# Mutating a nanobody against a Lachnospiraceae DUF3887 protein

The target is a DUF3887 domain-containing protein from Lachnospiraceae.

Target sequence: MKKKMIRMMTGMCILAGLLFGCAGSQRLSDNFDEAEVKEAAKNIIVTLNSGEVEALVDEQWNAVMKGAVDSEMLEDQILPIVEELGEFEGFDKEAVTGSKDPDTEQEFAVAVIKAKYEKRKAQFTISFDEDMKVAGFFIK

Starting nanobody, numbered sequentially rather than by an antibody scheme: EVQLVESGGGLVQPGRSLTLSCAASGFTISSYVMGWYRQAPGKQRELVAAISNVNTYYADSVKGRFTISRDNAKNSIYLQMNSLRPEDTALYYCAAHRLENPPAYWGQGTQVTVSS

Modelled complex:
């Protein structure tokens, strides 16, 4: 059973076509540049810290994300969470993995960025599609 | 144990209407972004409409003709398709998106054919 924490499982990643299943992180596809993905993810976080959420939605969200959230929701529900973290102090840890939709074979880059704020660290999980638009976003 | 089951596809004449349904089990749709996609032969699967608790999205090609809706009590979403055109012919898929994990859960699809 998957816990709430994000886990990357090494050496034990088996699906139904194998003997046992596991949570699947994949190596980043050659269609993505790891350094570009890390910088794009950090730029998303910097934009959130600045409160410029309309630019985020208008320029960075893919179609699914636009159907999920708008700038008003980010301003009303997400920005207060970020503000309660206190002043941004920098990035701590950065990792990028790949993900693939088994039905469509669409590939994604998944950035996991730990950011240090005055009151605590926050972990951002930001996913990008092959057009480098945000396909997923999570903060904890 | 996540399952999405589409229904309501069929053969219809141009200009007519059709309603697709997607029943979800193994999860509660209210915490997901639900979507309808379609895939015509030889084309990539494309998003047609999406719905969350706070917003809806429509592809330009269907705006004003298609309406996505959901019924949380029945754990289902619907696609009302009006003024159907031959270009709407495709296999229509229901999808559930978790924003922290970009691969969607998919149904098996229901065929819509718009032809004279």
């Amino acid at each position: 059973m998957k816990k709430k924490m994000i886990r990357m499982m090494t050496g034990m990643c088996i699906l139904a076509g194998l003997l046992f299943g596991c949570a699947g992180s994949q190596r980043l596809s050659d269609n993505f540049d790891e350094a570009e993905v890390k910088e794009a993810a950090k730029n998303i976080i910097v934009t959130l810290n600045s409160g410029e959420v309309e630019a985020l939605v208008d320029e960075q969200w893919n179609a699914v994300m636009k159907g999920a959230v708008d700038s008003e929701m980010l301003e009303d529900q997400i920005l207060p969470i970020v503000e309660e973290l206190g002043e941004f102090e920098g990035f701590d840890k950065e990792a990028v993995t790949g993900s693939k939709d088994p039905d469509t074979e669409q590939e994604f880059a998944v950035a996991v960025i730990k950011a240090k704020y005055e009151k605590r660290k926050a972990q951002f999980t930001i996913s990008f599609d092959e057009d480098m638009k945000v396909a997923g976003f999570f903060i904890k | 144990e996540v399952q999405l089951v589409e229904s309501g596809g069929g053969l219809v004449q141009p200009g007519r209407s059709l309603t697709l349904s997607c029943a979800a089990s193994g999860f509660t749709i209210s915490s997901y972004v639900m979507g309808w996609y379609r895939q015509a032969p030889g084309k990539q699967r494309e998003l047609v409409a999406a719905i969350s608790n706070v917003n809806t999205y429509y592809a330009d090609s269907v705006k004003g003709r298609f309406t996505i809706s959901r019924d949380n009590a029945k754990n289902s979403i619907y696609l009302q398709m009006n003024s159907l055109r031959p270009e709407d012919t495709a296999l229509y898929y229901c999808a559930a998106h978790r924003l922290e994990n970009p691969p969607a859960y998919w149904g098996q699809g229901t065929q819509v054919t718009v032809s004279s």

All structures and effects on binding described here are computed, and none has been tested experimentally.

## Contacts across the three CDRs

Trial 1. How does the starting nanobody respond to V33F/Y57V/E100V?

Prediction: Predicted binding is greatly reduced. In the starting design, which is the first baseline, Val33 of CDR1 and Tyr57 of CDR2 rest on the target's helical Ala68 and Ala63, while Glu100 of CDR3 lies against target Phe138 on a strand. The variant cannot be placed reliably, and no single mutation can be blamed.

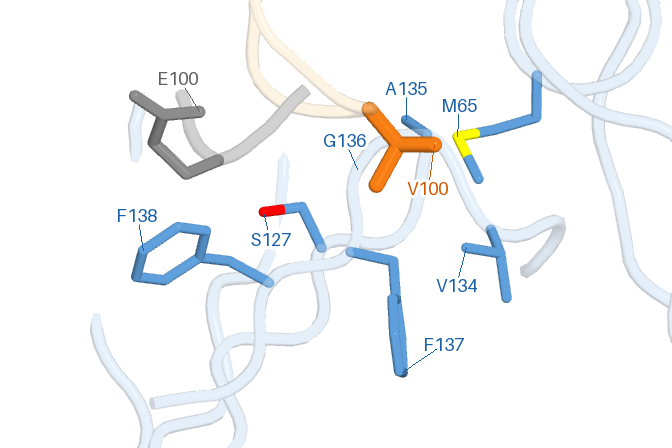
E100V overlaid on the baseline pose near target Phe137 and Phe138, with the old side chain gray, the new one orange and target residues blue. Here and below, any dashes link polar atoms that lie close in one sampled model; the text follows the consensus of the predictions, so the two can differ.

Trial 2. What follows from V54T/H97F/E100S?

Prediction: The result is a large predicted loss. Baseline Val54 and His97 touch two hydrophobic target residues, Met73 and Val64. The mutations make position 54 more polar, remove the ring nitrogens at 97 and shorten 100, but without a dependable model of the complex their effects remain unresolved.

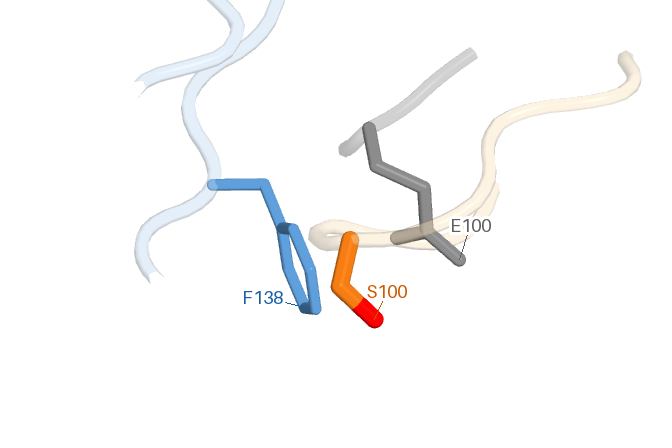
E100S overlaid on the baseline pose beside target Phe138.

## CDR3 near target Asp101

Trial 3. What does A104T do on its own?

Prediction: It underperforms in silico. The backbone of the nanobody's Ala104 hydrogen-bonds to target Asp101. Threonine adds a branch close to that backbone and may fit poorly, though the variant's position is too uncertain to show this.

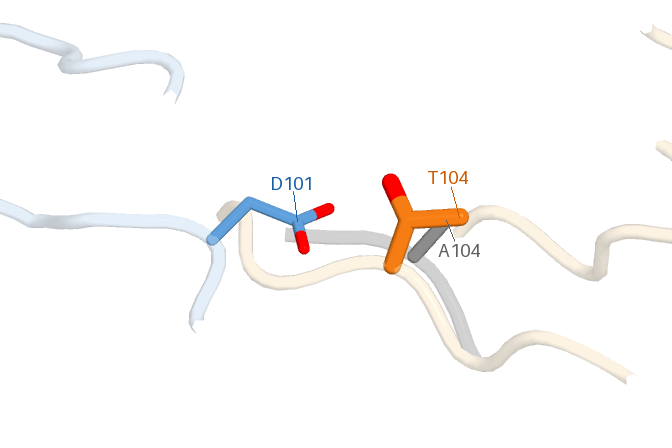
A104T overlaid on the baseline pose beside target Asp101.

Trial 4. How does the neighboring mutation P103N fare?

Prediction: It brings a predicted gain. The nanobody's Pro103 simply rests against target Asp101. Asparagine keeps that contact and adds hydrogen bonds to target Ser99 and the backbone of Lys100 and Asp101, while the nanobody's Pro102 now reaches target Val110. An amide plausibly suits this polar stretch of strand in the present loop, and P103N joins the baseline.

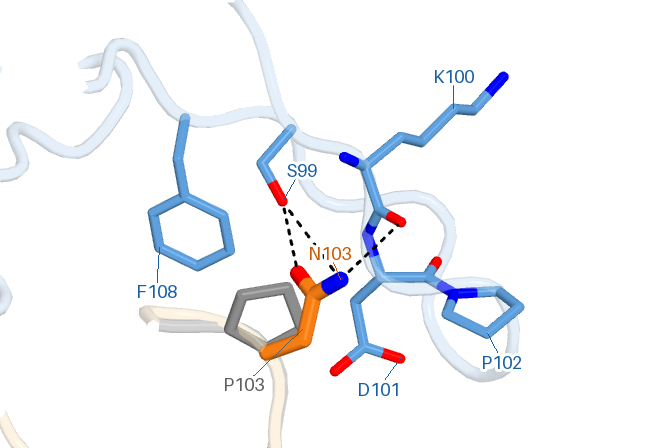
P103N with target Ser99, Lys100 and Asp101.

## The target's helical patch and Phe138

Trial 5. What is the effect of H97V?

Prediction: It is predicted to be strongly deleterious. The nanobody's His97 lies against target Val64, and with valine no reliable binding mode emerges. The shorter, branched side chain may fail to fill the ring's space, even though its partner is hydrophobic.

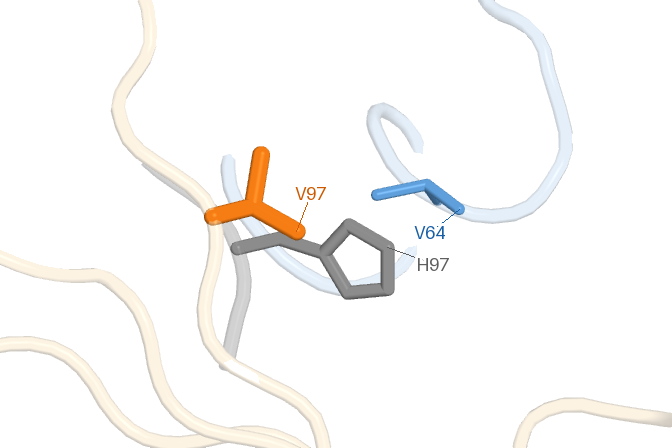
H97V beside target Val64.

Trial 6. How does V33Y/Y57Q/E100V compare with the baseline?

Prediction: It underperforms by a wide margin in silico. Baseline Val33 touches target Ala68, Tyr57 spans target Ala63 and Lys66, and Glu100 meets target Phe138. Like trial 1, this variant enlarges 33, removes the ring at 57, puts valine at 100 and yields no trustworthy complex, so the causes stay entangled.

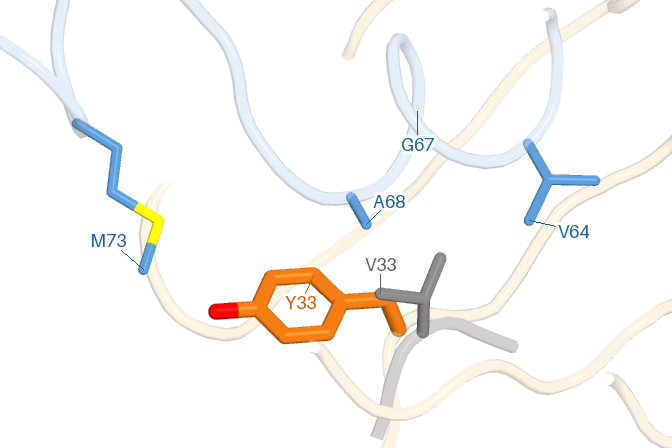
V33Y among target Val64, Gly67, Ala68 and Met73.

Trial 7. What happens with E100Y?

Prediction: Predicted binding is reduced. Tyrosine lies against target Phe138, just as glutamate does. Pairing two aromatic rings can be favorable, but here it recruits no new partner, and the contacts leave the loss unexplained.

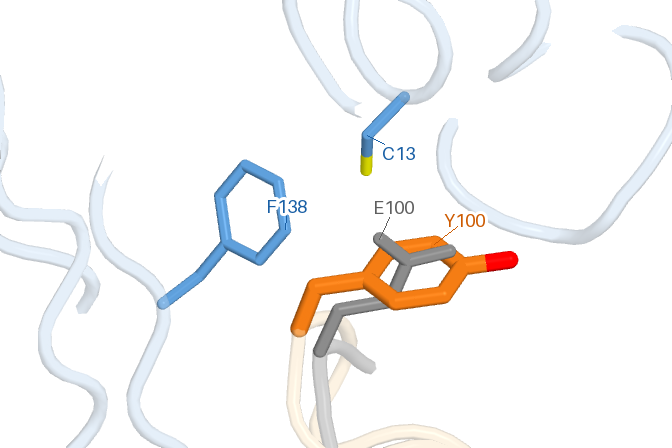
E100Y with target Phe138 and Cys13.

## CDR2 and CDR3 around target Gly67 and Ala68

Trial 8. What comes of S31G/N55T/A104P?

Prediction: The variant outperforms in silico. Nanobody position 31 has no lasting target contact before or after. Thr55 gives up asparagine's hydrogen bond to the backbone of target Lys66, stays against Asp70 and adds contact with Gly67. The nanobody's Ser52 also gains a bond between its own backbone and that of target Gly67.

Pro104 loses alanine's backbone bond and only grazes target Asp101, but it may stiffen CDR3. Either a closer CDR2 fit or a firmer loop could contribute, and no mutation is isolated. All three enter the baseline alongside P103N.

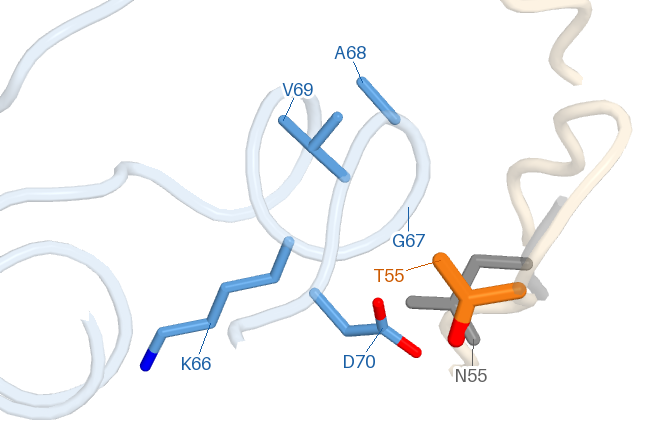
N55T with target Lys66, Gly67 and Asp70.

Trial 9. How does the new baseline respond to A50S/T55Q/H97F?

Prediction: It suffers a large predicted loss. Beforehand, Ala50 brushes target Gly67, Thr55 sits on target Gly67 and Asp70, and His97 meets target Val64. Every replacement is larger, so crowding is possible, but there is no reliable structure to confirm it.

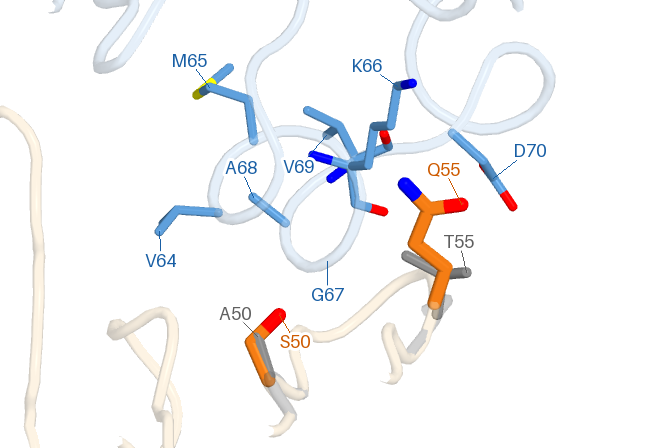
T55Q and A50S overlaid on the baseline pose near target Gly67 and Asp70.

Trial 10. What does Y57V/L99V/N101S do?

Prediction: Predicted binding is sharply reduced. Val57 only skims target Ala63 and Lys66, where tyrosine rests firmly. Val99 makes a backbone hydrogen bond with target Phe137, and position 101 trades a faint contact with target Ser99 for one with Ala135. The nanobody shifts, its Leu47 leaves target Val64, and its Ser52 loses two bonds to the target backbone. The bond gained on the strand apparently cannot offset these losses on the helix.

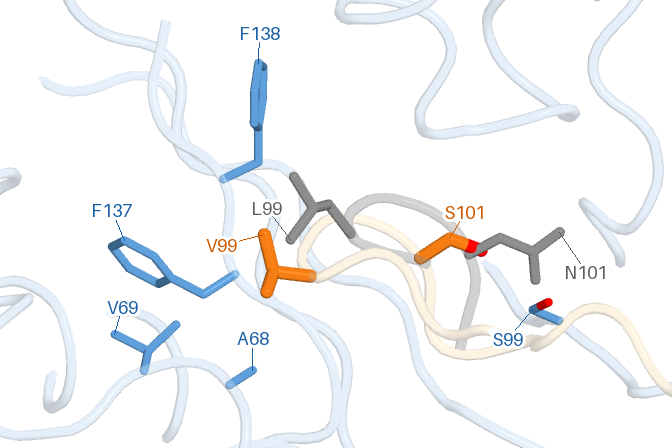
L99V and N101S with target Ala68, Ser99 and Phe137.

Trial 11. How does L99F fare alone?

Prediction: It is predicted to be deleterious. In this baseline, Leu99 lightly touches target Gly136 and Phe137, whereas phenylalanine settles against target Ala68. The rigid ring may fit less well between strand and helix, although the contacts give no clear cause.

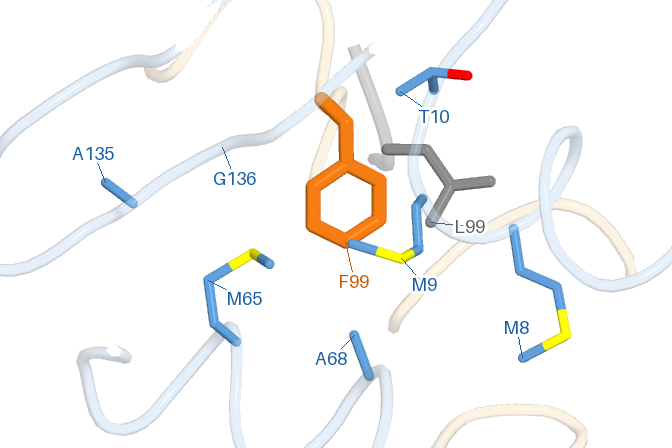
L99F near target Met65, Ala68 and Gly136.

Trial 12. What is the consequence of S52P?

Prediction: A large predicted loss follows. The nanobody's Ser52 hydrogen-bonds to the backbone of target Gly67 and Ala68. Proline has neither a hydroxyl nor a backbone NH to donate, and it merely touches Gly67. The nanobody moves, pulling its Leu47 off target Ala63 and Val64 and its Thr55 off Gly67, which suggests that serine helps position the surrounding surface.

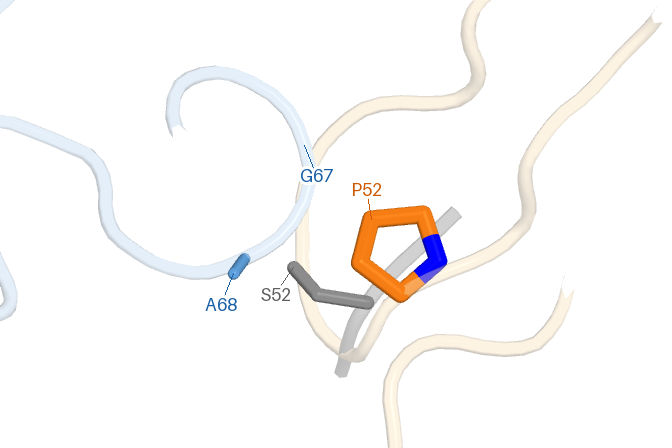
S52P beside target Gly67 and Ala68.

Trial 13. Where does S52Y/V54L/L99M stand against the baseline?

Prediction: It underperforms in silico. Tyr52 exchanges serine's hydrogen bonds for contact with target Ala68 and Met73, Leu54 loses valine's hold on Met73, and Tyr57 leaves target Lys66. Met99 meets target Val69 and forms a backbone bond with Phe137. The new contacts may partly compensate for those lost.

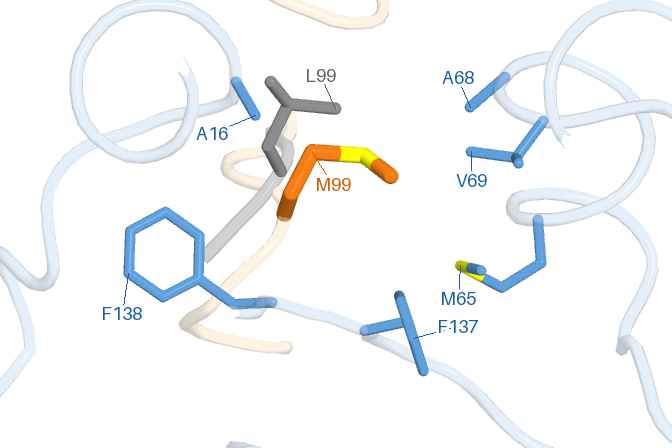
L99M near target Ala68, Val69 and Phe137.

Trial 14. What happens when S52N exchanges one polar side chain for another?

Prediction: Predicted binding is greatly reduced. Asparagine still bonds to the backbone of target Gly67 and Ala68, but the bond between the two main chains disappears. The nanobody's Val54, Thr55 and Tyr57 also lose target Met73, Gly67 and Lys66, respectively. Hydrogen bonding alone seems insufficient, and serine's small size probably lets CDR2 sit close.

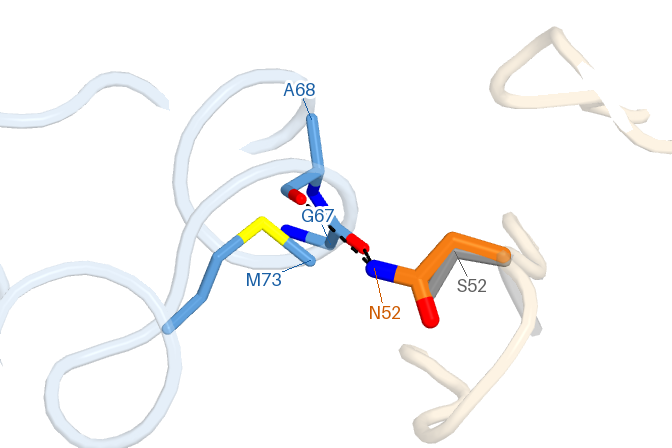
S52N with target Gly67, Ala68 and Met73, the baseline nanobody overlaid on the new pose.

Trial 15. What effect does Y57L have?

Prediction: It is predicted to be highly deleterious. Leucine keeps target Ala63 but touches Gly67 in place of Lys66. As in trial 10, the nanobody's Leu47 loses target Val64 and its Ser52 loses two hydrogen bonds. Tyrosine's broad ring, suited to lying along a lysine's aliphatic stem, appears to support these neighboring contacts.

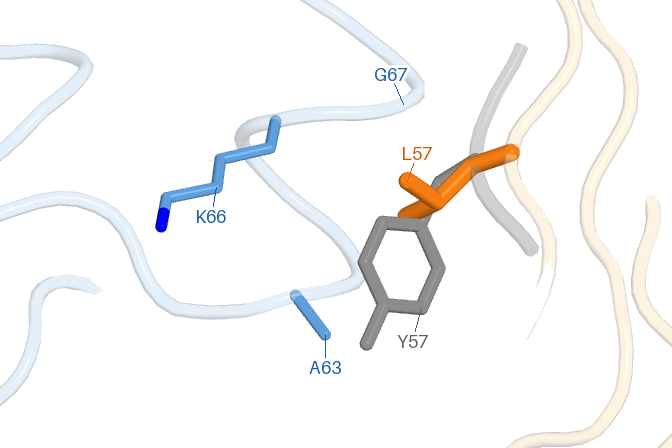
Y57L with target Ala63, Lys66 and Gly67.

## CDR3 positions 103 and 104

Trial 16. How does P104L perform?

Prediction: It produces a predicted loss. Both residues only graze target Asp101. Elsewhere, His97 gains a bond to the backbone of target Ala135 and Leu99 reaches target Met65, while Asn103 loses its bond to target Lys100 and its packing against Asp101. Position 104 therefore seems to act through loop shape.

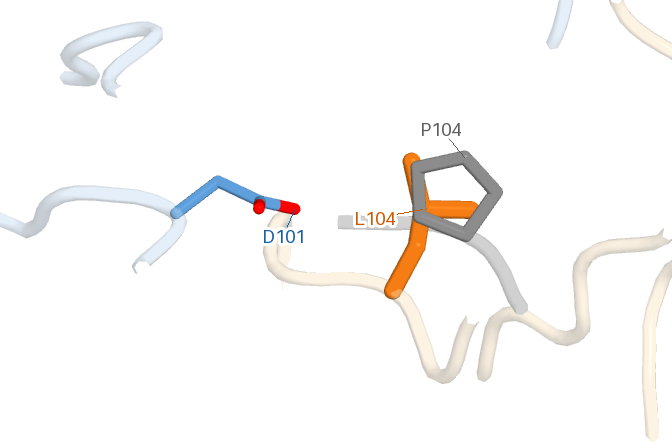
P104L beside target Asp101.

Trial 17. What does N103P, which restores the starting residue, do?

Prediction: Predicted binding is improved. Proline rests on target Asp101 and gives up asparagine's hydrogen bonds to target Ser99, Lys100 and Asp101, so these contacts do not explain the gain. The background has changed since trial 4, however: the nanobody now has prolines at 102, 103 and 104, which may hold the loop in a favorable shape. N103P is carried into the baseline.

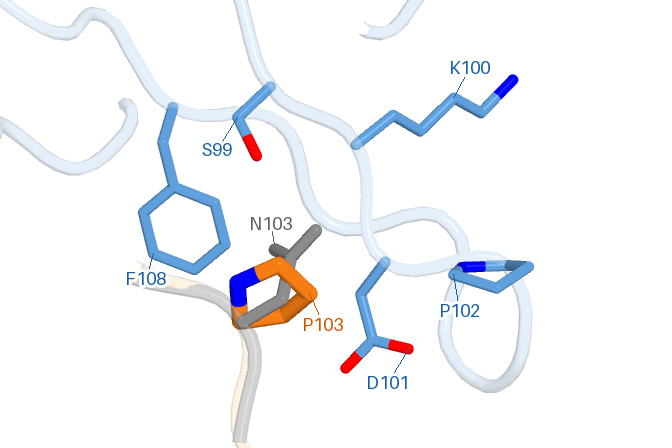
N103P with target Ser99, Lys100 and Asp101.

Trial 18. What follows from P104Q?

Prediction: The variant underperforms heavily in silico. The nanobody's Pro104 makes only marginal contact with target Asp101, yet with glutamine the complex cannot be modeled reliably. This is consistent with a role for proline in restraining the loop.

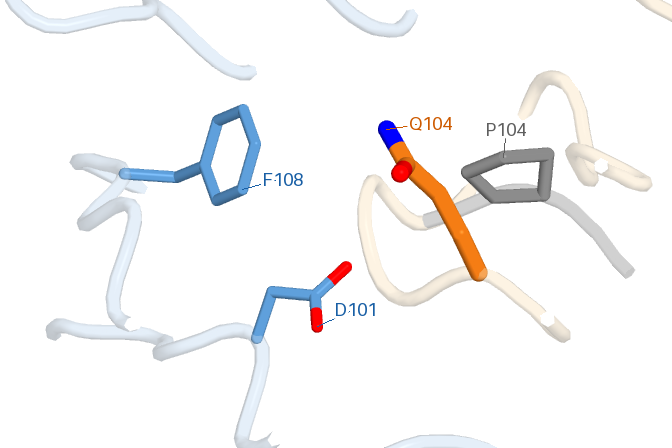
P104Q near target Asp101 and Phe108.

## The whole interface

The best design comes from trial 17 and far outperforms the starting nanobody in silico. It carries S31G/N55T/A104P, with position 103 back to proline.

Final sequence: EVQLVESGGGLVQPGRSLTLSCAASGFTISGYVMGWYRQAPGKQRELVAAISNVTTYYADSVKGRFTISRDNAKNSIYLQMNSLRPEDTALYYCAAHRLENPPPYWGQGTQVTVSS

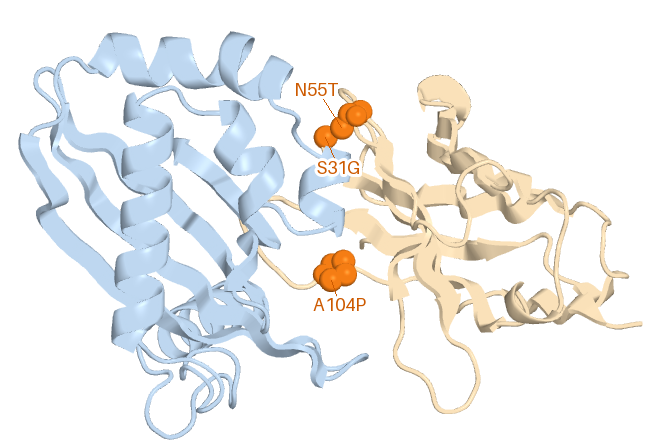
The final complex, with the target pale blue, the nanobody pale orange and the S31G/N55T/A104P sites as orange spheres.

The predictions favor a binder that fits closely against the target's helical patch from Ala63 to Ala68. The clearest preferences are a small hydrogen-bonding serine at binder position 52, a tyrosine at 57 across target Ala63 and Lys66, and a histidine at 97 against target Val64. The binder's Val33, Leu47, Val54 and Thr55 complete this surface, though none is tested alone.

Along the target's strands, the models prefer Leu99 and Glu100 in the binder to the aromatic replacements tried. They also favor prolines from 102 to 104, with Pro103 preferred to asparagine only once S31G/N55T/A104P is present. The framework's Arg45 and Trp106, never mutated, contact target Thr104, and Trp106 also bonds to target Asp101.

The predictions argue against proline or larger residues at 52, aliphatic replacements at 57 or 97, and exchanging Pro104 for a longer side chain. An added contact appears worthwhile only when the surrounding loops keep their fit.